# Side-chain preferences of a minibinder against a MobA-like protein

The target was a MobA-like NTP transferase domain-containing protein from Cytobacillus. The site comprised a stretch of β-strands with neighbouring helices and loops, and the binder was a 78-residue miniprotein with two helices.

Target sequence: MRNLSTNHHKRPIKAIILAAGLSTRMGRSKQLLPFKGVTMLHYVIEQVLKLHCKEVIAVIGHDAVTIMEEIKINDPSFSWAYNSDYANGQSSSLYKGLTQVAFPKEDALVFLGDTPFIEKETSEMIIQRGQQLARDKNHPISIRPSYDQTPGHPVYFANINNTMIQSIQQQSGKNFIQTIPYKEEIAVNDRGILLDIDTIKEYEKLK

Starting binder sequence: MTEPEKAAEAFEFLLGQHLKRAATRLMEAYRNADLGSEEGIAELEEAVRETAKDTAEFLHDFISLLEIGRAKEEAKRQ

A model of the two together, with the target as the first chain:
Amino acid sequence: MRNLSTNHHKRPIKAIILAAGLSTRMGRSKQLLPFKGVTMLHYVIEQVLKLHCKEVIAVIGHDAVTIMEEIKINDPSFSWAYNSDYANGQSSSLYKGLTQVAFPKEDALVFLGDTPFIEKETSEMIIQRGQQLARDKNHPISIRPSYDQTPGHPVYFANINNTMIQSIQQQSGKNFIQTIPYKEEIAVNDRGILLDIDTIKEYEKLK
Amino acid sequence: MTEPEKAAEAFEFLLGQHLKRAATRLMEAYRNADLGSEEGIAELEEAVRETAKDTAEFLHDFISLLEIGRAKEEAKRQ
């Protein structure tokens, strides 16, 4: 009986889904777009739950009350985190998510809420490598997949200290991974790590 | 239901989850602490401090969520 609400990984992992962004280009909440019989964010949450992490936390902001009303997850390992600072940049949601992780005793696995096509096997490969490296190293690490030399999600973080987490708010967004002393990219044959919902809808228009 | 009432219901749900996670984090920190060493005690103290900071940030978010609900209710009345 391996799945009775227990974490399946030797180092506990909190999976973080970043879903607090504004969808001003589309004029609608992207998280609630229809996808595979549910909403897009609902679908992503369900896929991440299959990885059997200690917890799955979705960071929301824009339209949070509506999102919580429409997406009901019946799994005790799932929770919401509200980021009131969502309008001030994408790094605020990463900050909110990483503050939920008890580094260095827990690790983080960070997903985007609009990237629903990541194969389970890709995520499992990232987890396995992160578990190995974090056991052997005490310094901060990040590990992410790459397809055709372009890195994507999910991103595994271990040993991120409080000073680094606080710095996320000062970096204006996407440079946090660059500050991590050990960064590894794993080449995968999974294009889904790069395909967000906007990319797919744009492609379908051209057909 | 009014938008402030919807926001308050969302907060009550989030509060329950936050309190459960905070308690679990503190219980795990206590169980894992080497209370016989200065380093172990310092680790436990840091976990307590970080949990308090998380809780303060959580409560700040509550005010923002209520303000969003109130603003939407005011817009409906115009």
């Amino acid at each position: 009986m391996r799945n009775l609400s227990t974490n399946h990984h030797k180092r506990p992992i909190k999976a973080i889904i970043l879903a607090a962004g504004l969808s001003t280009r589309m004029g609608r909440s992207k998280q609630l777009l229809p996808f595979k019989g549910v909403t897009m964010l609902h679908y992503v949450i369900e896929q991440v739950l299959k990885l059997h992490c200690k917890e799955v936390i979705a960071v929301i902001g824009h339209d949070a009350v509506t999102i919580m009303e429409e997406i009901k997850i019946n799994d005790p390992s799932f929770s919401w985190a509200y980021n009131s600072d969502y309008a001030n940049g994408q790094s605020s949601s990463l900050y909110k998510g990483l503050t939920q992780v008890a580094f260095p005793k827990e690790d983080a696995l960070v997903f985007l809420g609009d990237t629903p096509f990541i194969e389970k096997e890709t995520s499992e490969m990232i987890i396995q490598r992160g578990q190995q490296l974090a056991r052997d190293k005490n310094h901060p690490i990040s590990i992410r997949p790459s397809y055709d030399q372009t890195p994507g999600h999910p991103v595994y973080f271990a040993n991120i200290n409080n000073t680094m987490i606080q710095s996320i708010q000062q970096q204006s967004g996407k440079n946090f991974i660059q500050t991590i002393p050990y960064k590894e990219e794993i080449a995968v044959n999974d294009r889904g790590i790069l395909l967000d919902i906007d990319t797919i809808k744009e492609y379908e228009k051209l057909k | 239901m009014t938008e402030p009432e919807k926001a308050a219901e969302a907060f009550e749900f989030l509060l329950g989850q936050h309190l459960k996670r905070a308690a679990t984090r503190l219980m795990e920190a206590y169980r894992n602490a080497d209370l016989g060493s200065e380093e172990g005690i310092a680790e436990l103290e840091e976990a307590v401090r970080e949990t308090a900071k998380d809780t303060a940030e959580f409560l700040h978010d509550f005010i923002s969520l209520l303000e969003i609900g109130r603003a939407k209710e005011e817009a409906k009345r115009q």

Nothing was measured experimentally; all structures and binding effects were predicted by computation. Each step mutated the current lead and was compared with it.

## 1. E28D

Binder Glu28, in helix 1, had no assignable contacts because the starting design could not be placed reliably on the target. Shortening it to aspartate left predicted binding about the same, and the start remained the lead. Placement was still uncertain, so the step revealed little about this position.

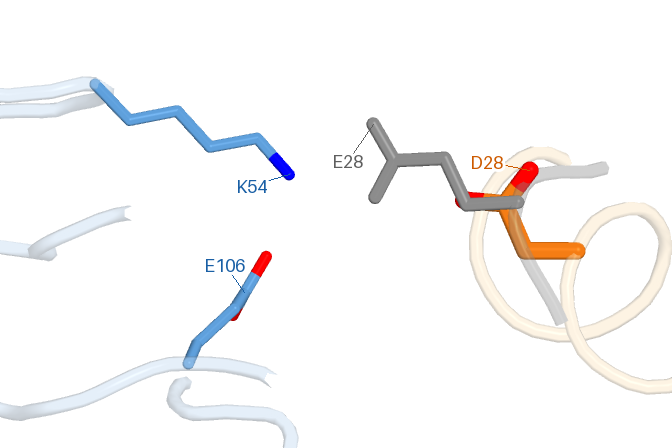
E28D with target Lys54 and Glu106, showing the old side chain in gray, the new one in orange and target residues in blue. Only one of the repeated predictions is pictured each time, with dashes for its possible hydrogen bonds; the description keeps to bonds found in a majority of the models.

## 2. F62L

Leucine replaced binder Phe62 in helix 2, whose contacts were likewise undefined. Predicted binding was stronger, and the variant became the current lead. The binder now adopted a defined position, although Leu62 only grazed target Tyr82. The smaller side chain may have let the helices settle against the target.

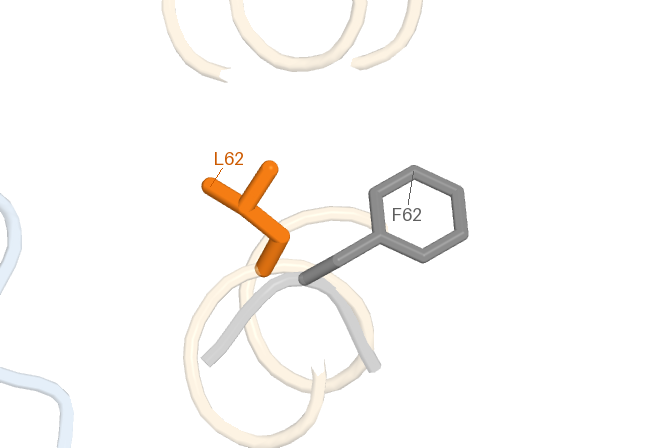
F62L, with no target residue near enough to draw.

## 3. L14V

Binder Leu14 in helix 1 rested against target Met68 and Trp80. Changing it to valine was expected to reduce affinity greatly, so leucine stayed. The variant had no reliable placement. Valine is shorter and less suited to helices, and probably failed to cover this hydrophobic patch.

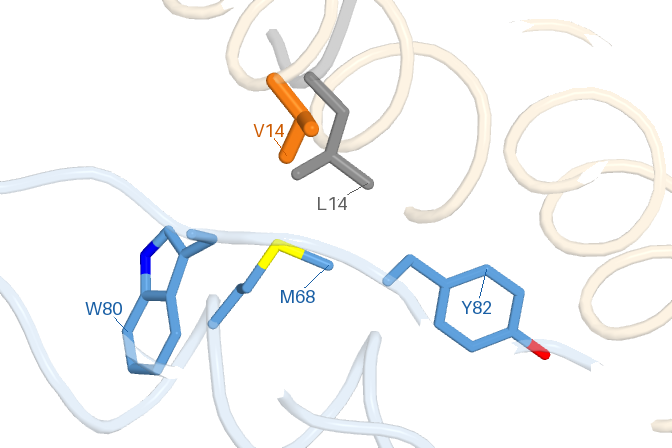
L14V with target Met68, Trp80 and Tyr82.

## 4. E46R + E57K

In helix 2, binder Glu46 and Glu57 hydrogen-bonded to target Asn162 and Tyr95, respectively. Reversing both charges weakened predicted binding, and the pair was dropped. Arg46 found no lasting partner, while Lys57 only brushed target Ser84 and Asp85. Binder Lys53 and Leu65 also lost contact with target Gln166 and Val65. These losses plausibly explained the decline, but neither mutation was tested alone.

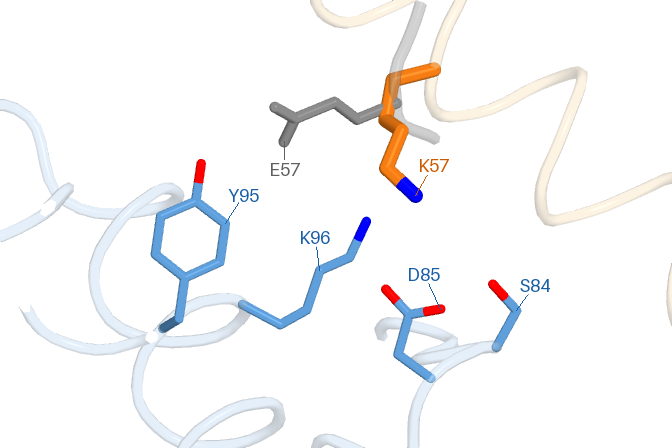
E57K with target Ser84, Asp85, Tyr95 and Lys96.

## 5. R21K + D61Y

Binder Arg21 in helix 1 hydrogen-bonded to target Ser79. Binder Asp61 in helix 2 lay against target Tyr82 and Ser84, with a hydrogen bond to Ser84 and a salt bridge to Lys96. Together, the mutations were expected to hurt badly and were discarded. The complex could no longer be modelled with confidence. Tyrosine's bulk and lack of charge, or lysine's more limited hydrogen bonding, could have been responsible.

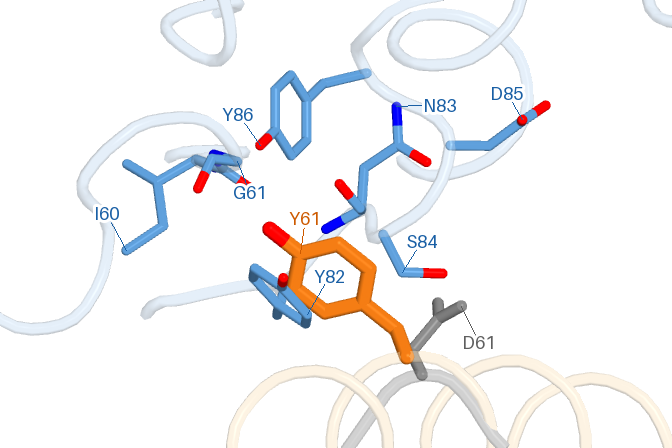
D61Y laid onto the earlier design's pose, with target residues including Tyr82, Asn83, Ser84 and Asp85.

## 6. D61E

This step lengthened binder Asp61, the partner of target Tyr82, Ser84 and Lys96, while preserving its charge. Predicted binding was weaker, and aspartate was retained. The binder's placement became uncertain, suggesting that the position required a short side chain and that negative charge alone was insufficient.

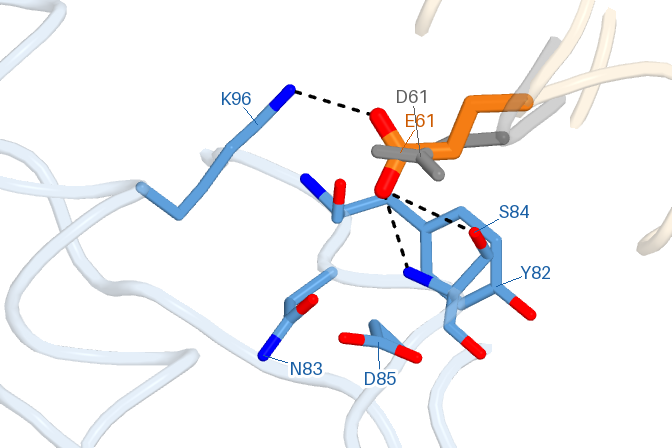
D61E with target Tyr82, Asn83, Ser84, Asp85 and Lys96.

## 7. E28Q

In the current lead, binder Glu28 formed a salt bridge with target Lys54 and sat near the like-charged target Glu106. Glutamine gave far weaker predicted binding and was rejected. No dependable binding mode remained. The negative charge probably mattered, although the charge-preserving E28D had been tried only in a design without a defined interface.

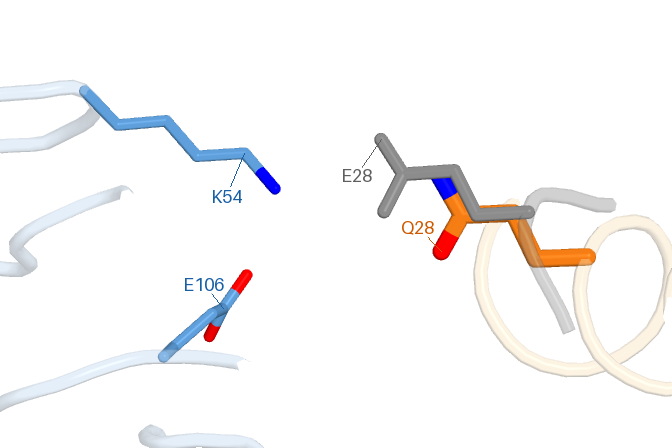
E28Q with target Lys54 and Glu106.

## 8. K6R

Binder Lys6, early in helix 1, lay against target Glu69 and formed a salt bridge with it. Arginine was expected to enhance affinity and was carried forward. Arg6 kept the bridge, hydrogen-bonded to target Thr66 and packed against Val65, probably because its broad guanidinium group could reach several partners. Elsewhere, binder Ala10 met target Val65 and binder Glu43 paired with target Lys105, while binder Lys53 lost its bond to target Gln166.

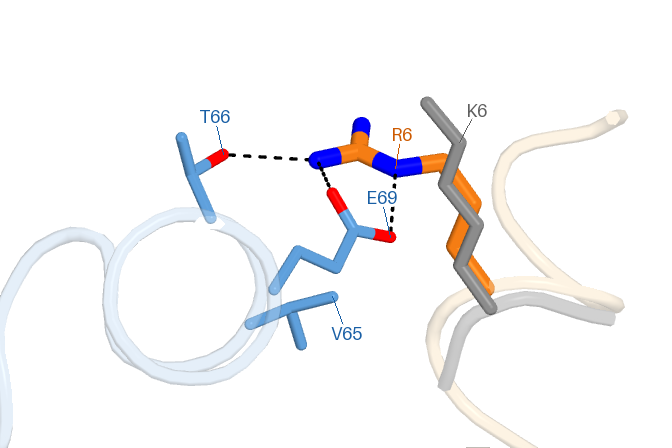
K6R with target Val65, Thr66 and Glu69.

## 9. F13Y

Binder Phe13 in helix 1 contacted target Met68 and Trp80. Adding a hydroxyl was expected to hurt, and the lead was unchanged. Tyr13 touched the same residues, so local contacts did not explain the result. Farther away, binder Lys53 regained its hydrogen bond, but binder Glu43 lost its salt bridge and Asp61 its bond to the backbone of target Ser84.

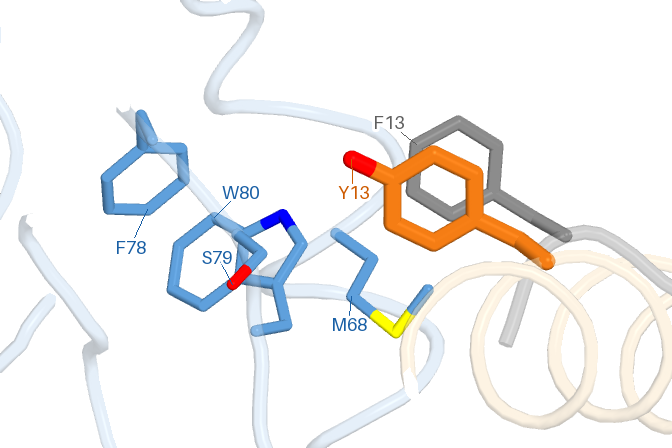
F13Y with target Met68, Phe78, Ser79 and Trp80.

## 10. R77K

Binder Arg77, at the end of helix 2, had no persistent contact with the target. Lysine made no clear difference to predicted binding and was not adopted. It also lacked a partner, as expected outside the interface. The bridge from binder Glu43 to target Lys105 disappeared without evident cost.

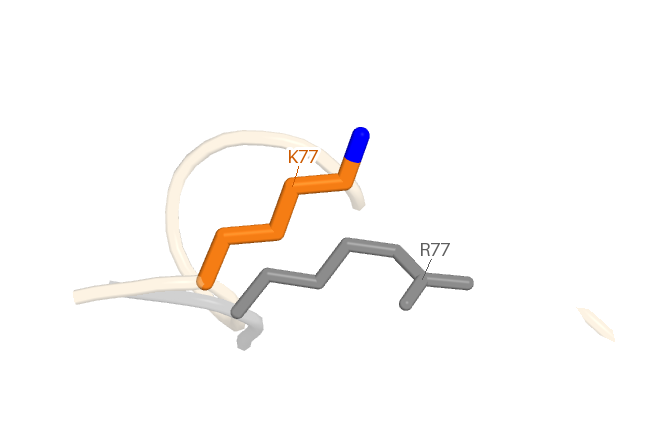
R77K, with no target residue within drawing range.

## 11. R21N + E43D

Binder Arg21 now hydrogen-bonded to target Ser79 and Gln100 and formed a salt bridge with Glu55, close to the like-charged Lys14. Binder Glu43 in helix 2 paired with target Lys105. Shortening both side chains made predicted binding much weaker, and neither mutation was kept.

Asn21 scarcely reached target Ser79, Asp43 had no stable partner, and binder Asp54 lost its hydrogen bond to target Gln100. Losing arginine was the likelier cause, since the Glu43 bridge had seemed dispensable in step 10, but the two effects were not separated.

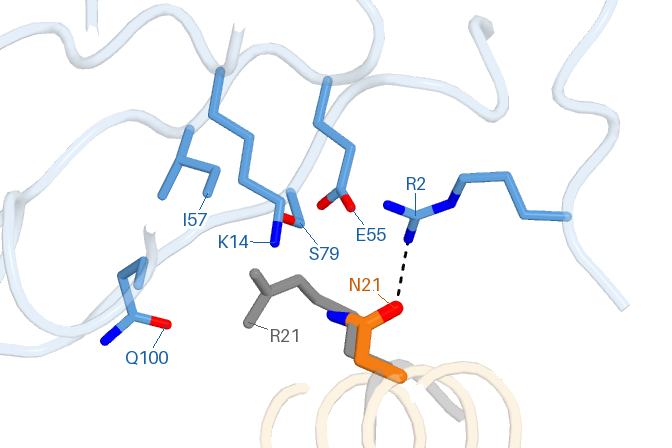
R21N with target residues including Glu55, Ile57, Ser79 and Gln100.

## 12. E57R

Binder Glu57, hydrogen-bonded to target Tyr95, was changed to arginine. Predicted affinity was essentially unchanged, and the lead kept glutamate. Arg57 leaned on target Thr99, apparently exchanging one contact for another. A positive charge here was therefore unlikely to explain step 4 by itself.

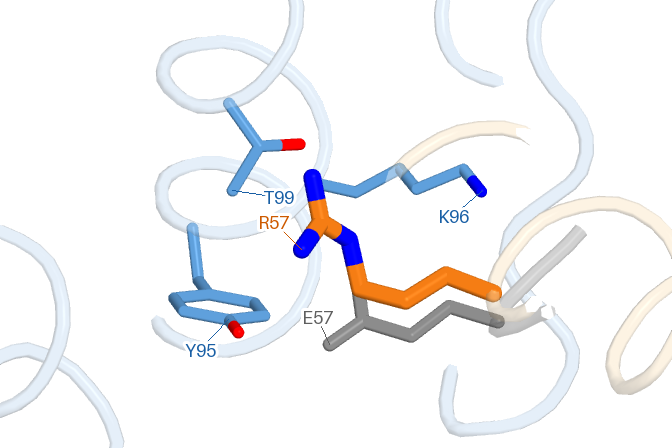
E57R with target Tyr95, Lys96 and Thr99.

## 13. N32E + S64K

Binder Asn32 in helix 1 had no consistent partner, and binder Ser64 in helix 2 only skimmed target Tyr82 and Ser84. The pair was expected to help and entered the lead. Glu32 formed a salt bridge with target Lys105, and Lys64 packed against target Ser84.

Binder Arg25 and Lys53 gained hydrogen bonds to the target's Thr99 backbone and Gln166, respectively, and binder Leu62 settled onto target Tyr82. Binder Arg21 lost its bridge to target Glu55 but also its proximity to target Lys14. New contacts at opposite ends of the site may have steadied the interface, although neither mutation could be credited individually.

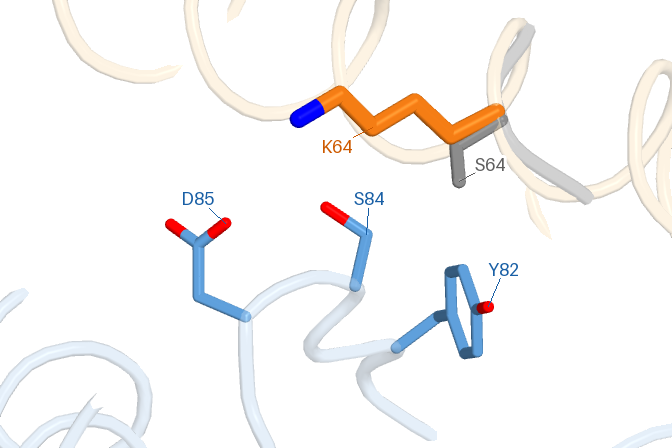
S64K with target Tyr82, Ser84 and Asp85.

## 14. F13K

Lysine replaced binder Phe13, which still lay against target Met68 and Trp80. Predicted binding strengthened, making this variant the current lead. Lys13 retained the Met68 contact, presumably through its aliphatic stem, but lost Trp80 and sat near the like-charged target Lys72. These contacts did not account for the gain. Together with F13Y, the result suggested that an aromatic ring was unnecessary here.

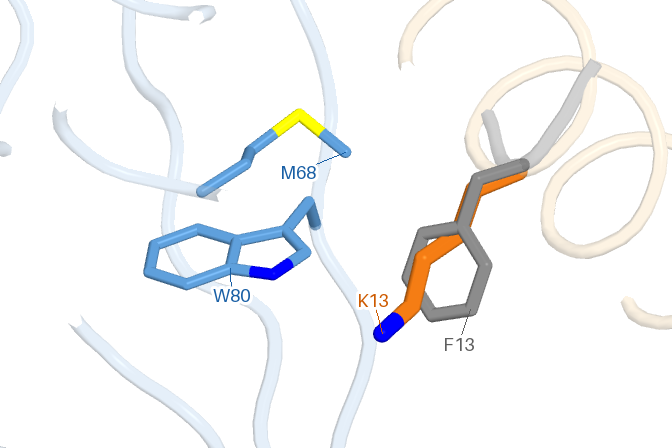
F13K with target Met68 and Trp80.

## 15. E9M + F58T

Binder Glu9 in helix 1 made no sustained target contact, while binder Phe58 in helix 2 lightly touched target Tyr82. The combination was expected to enhance affinity, and both mutations were kept. Met9 remained unengaged, whereas Thr58 hydrogen-bonded to target Lys96; binder Asp54 lost a bond to target Thr99. A small polar residue may have suited the surroundings of Lys96, but a contribution from Met9 could not be excluded.

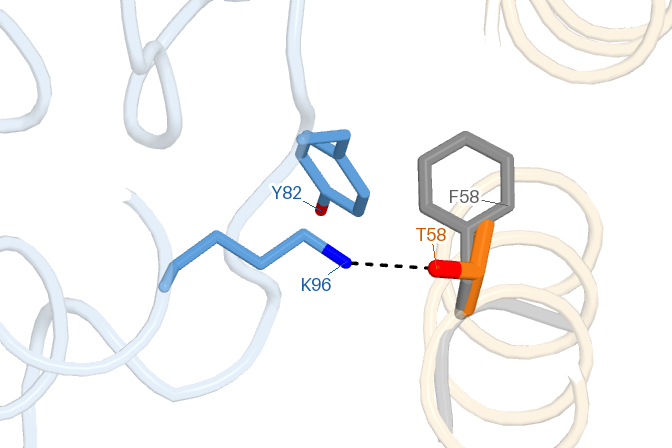
F58T with target Tyr82 and Lys96.

## 16. E50V

Binder Glu50 in helix 2 made marginal contact with target Asn162. With valine, predicted binding stayed about level, and the mutation was not retained. Val50 touched Asn162 just as lightly, consistent with a peripheral position. Binder Asp61 lost its salt bridge to target Lys96 without an apparent penalty.

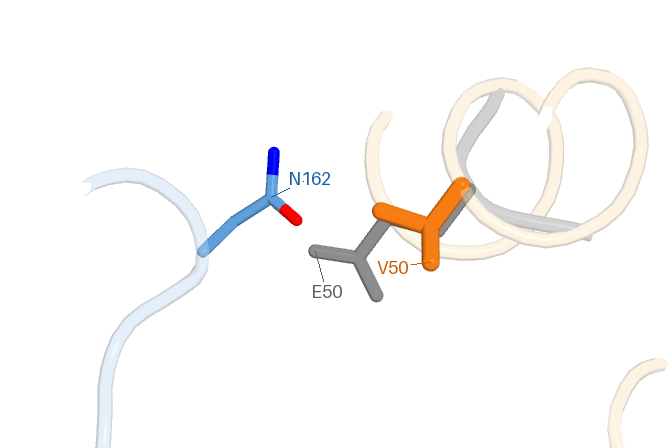
E50V with target Asn162.

## Best design and interface preferences

The best design came from step 15 and carried K6R + E9M + F13K + N32E + F58T + F62L + S64K. Its predicted binding was far stronger than that of the start, and its interface was modelled with confidence.

Final binder sequence: MTEPERAAMAFEKLLGQHLKRAATRLMEAYREADLGSEEGIAELEEAVRETAKDTAETLHDLIKLLEIGRAKEEAKRQ

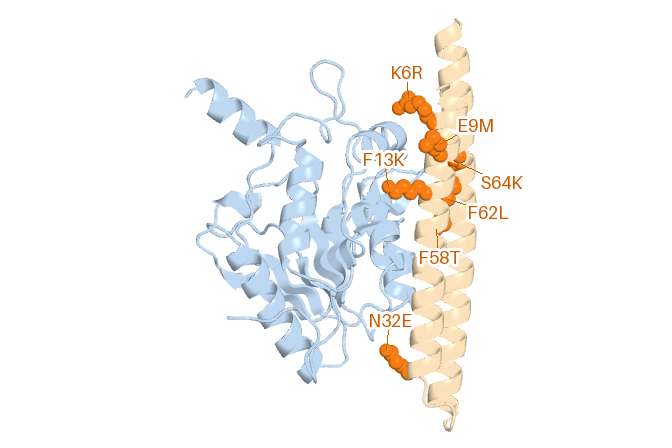
The final complex, with the target in pale blue, the binder in pale orange and side chains that differ from the start as orange spheres.

On binder helix 1, the predictions favored leucine at position 14 over the target's hydrophobic Met68 and Trp80 patch, and arginine at 6 beside target Val65, Thr66 and Glu69. They also favored an acidic residue at 28 facing target Lys54, and lysine over either aromatic residue tried at 13. Paired mutations gave less direct support to arginine at 21, reaching target Ser79 and Gln100, and glutamate at 32, facing target Lys105.

On helix 2, they favored the short aspartate at 61 among target Tyr82, Ser84 and Lys96, and leucine over phenylalanine at 62. Threonine at 58 and lysine at 64 were supported only as members of pairs, while positions 50, 57 and 77 each tolerated a single substitution. The changes to avoid, according to the predictions, were shortening binder Leu14, neutralizing Glu28, enlarging Asp61, placing tyrosine at 13, reversing the charges at 46 and 57 together and, probably, replacing Arg21.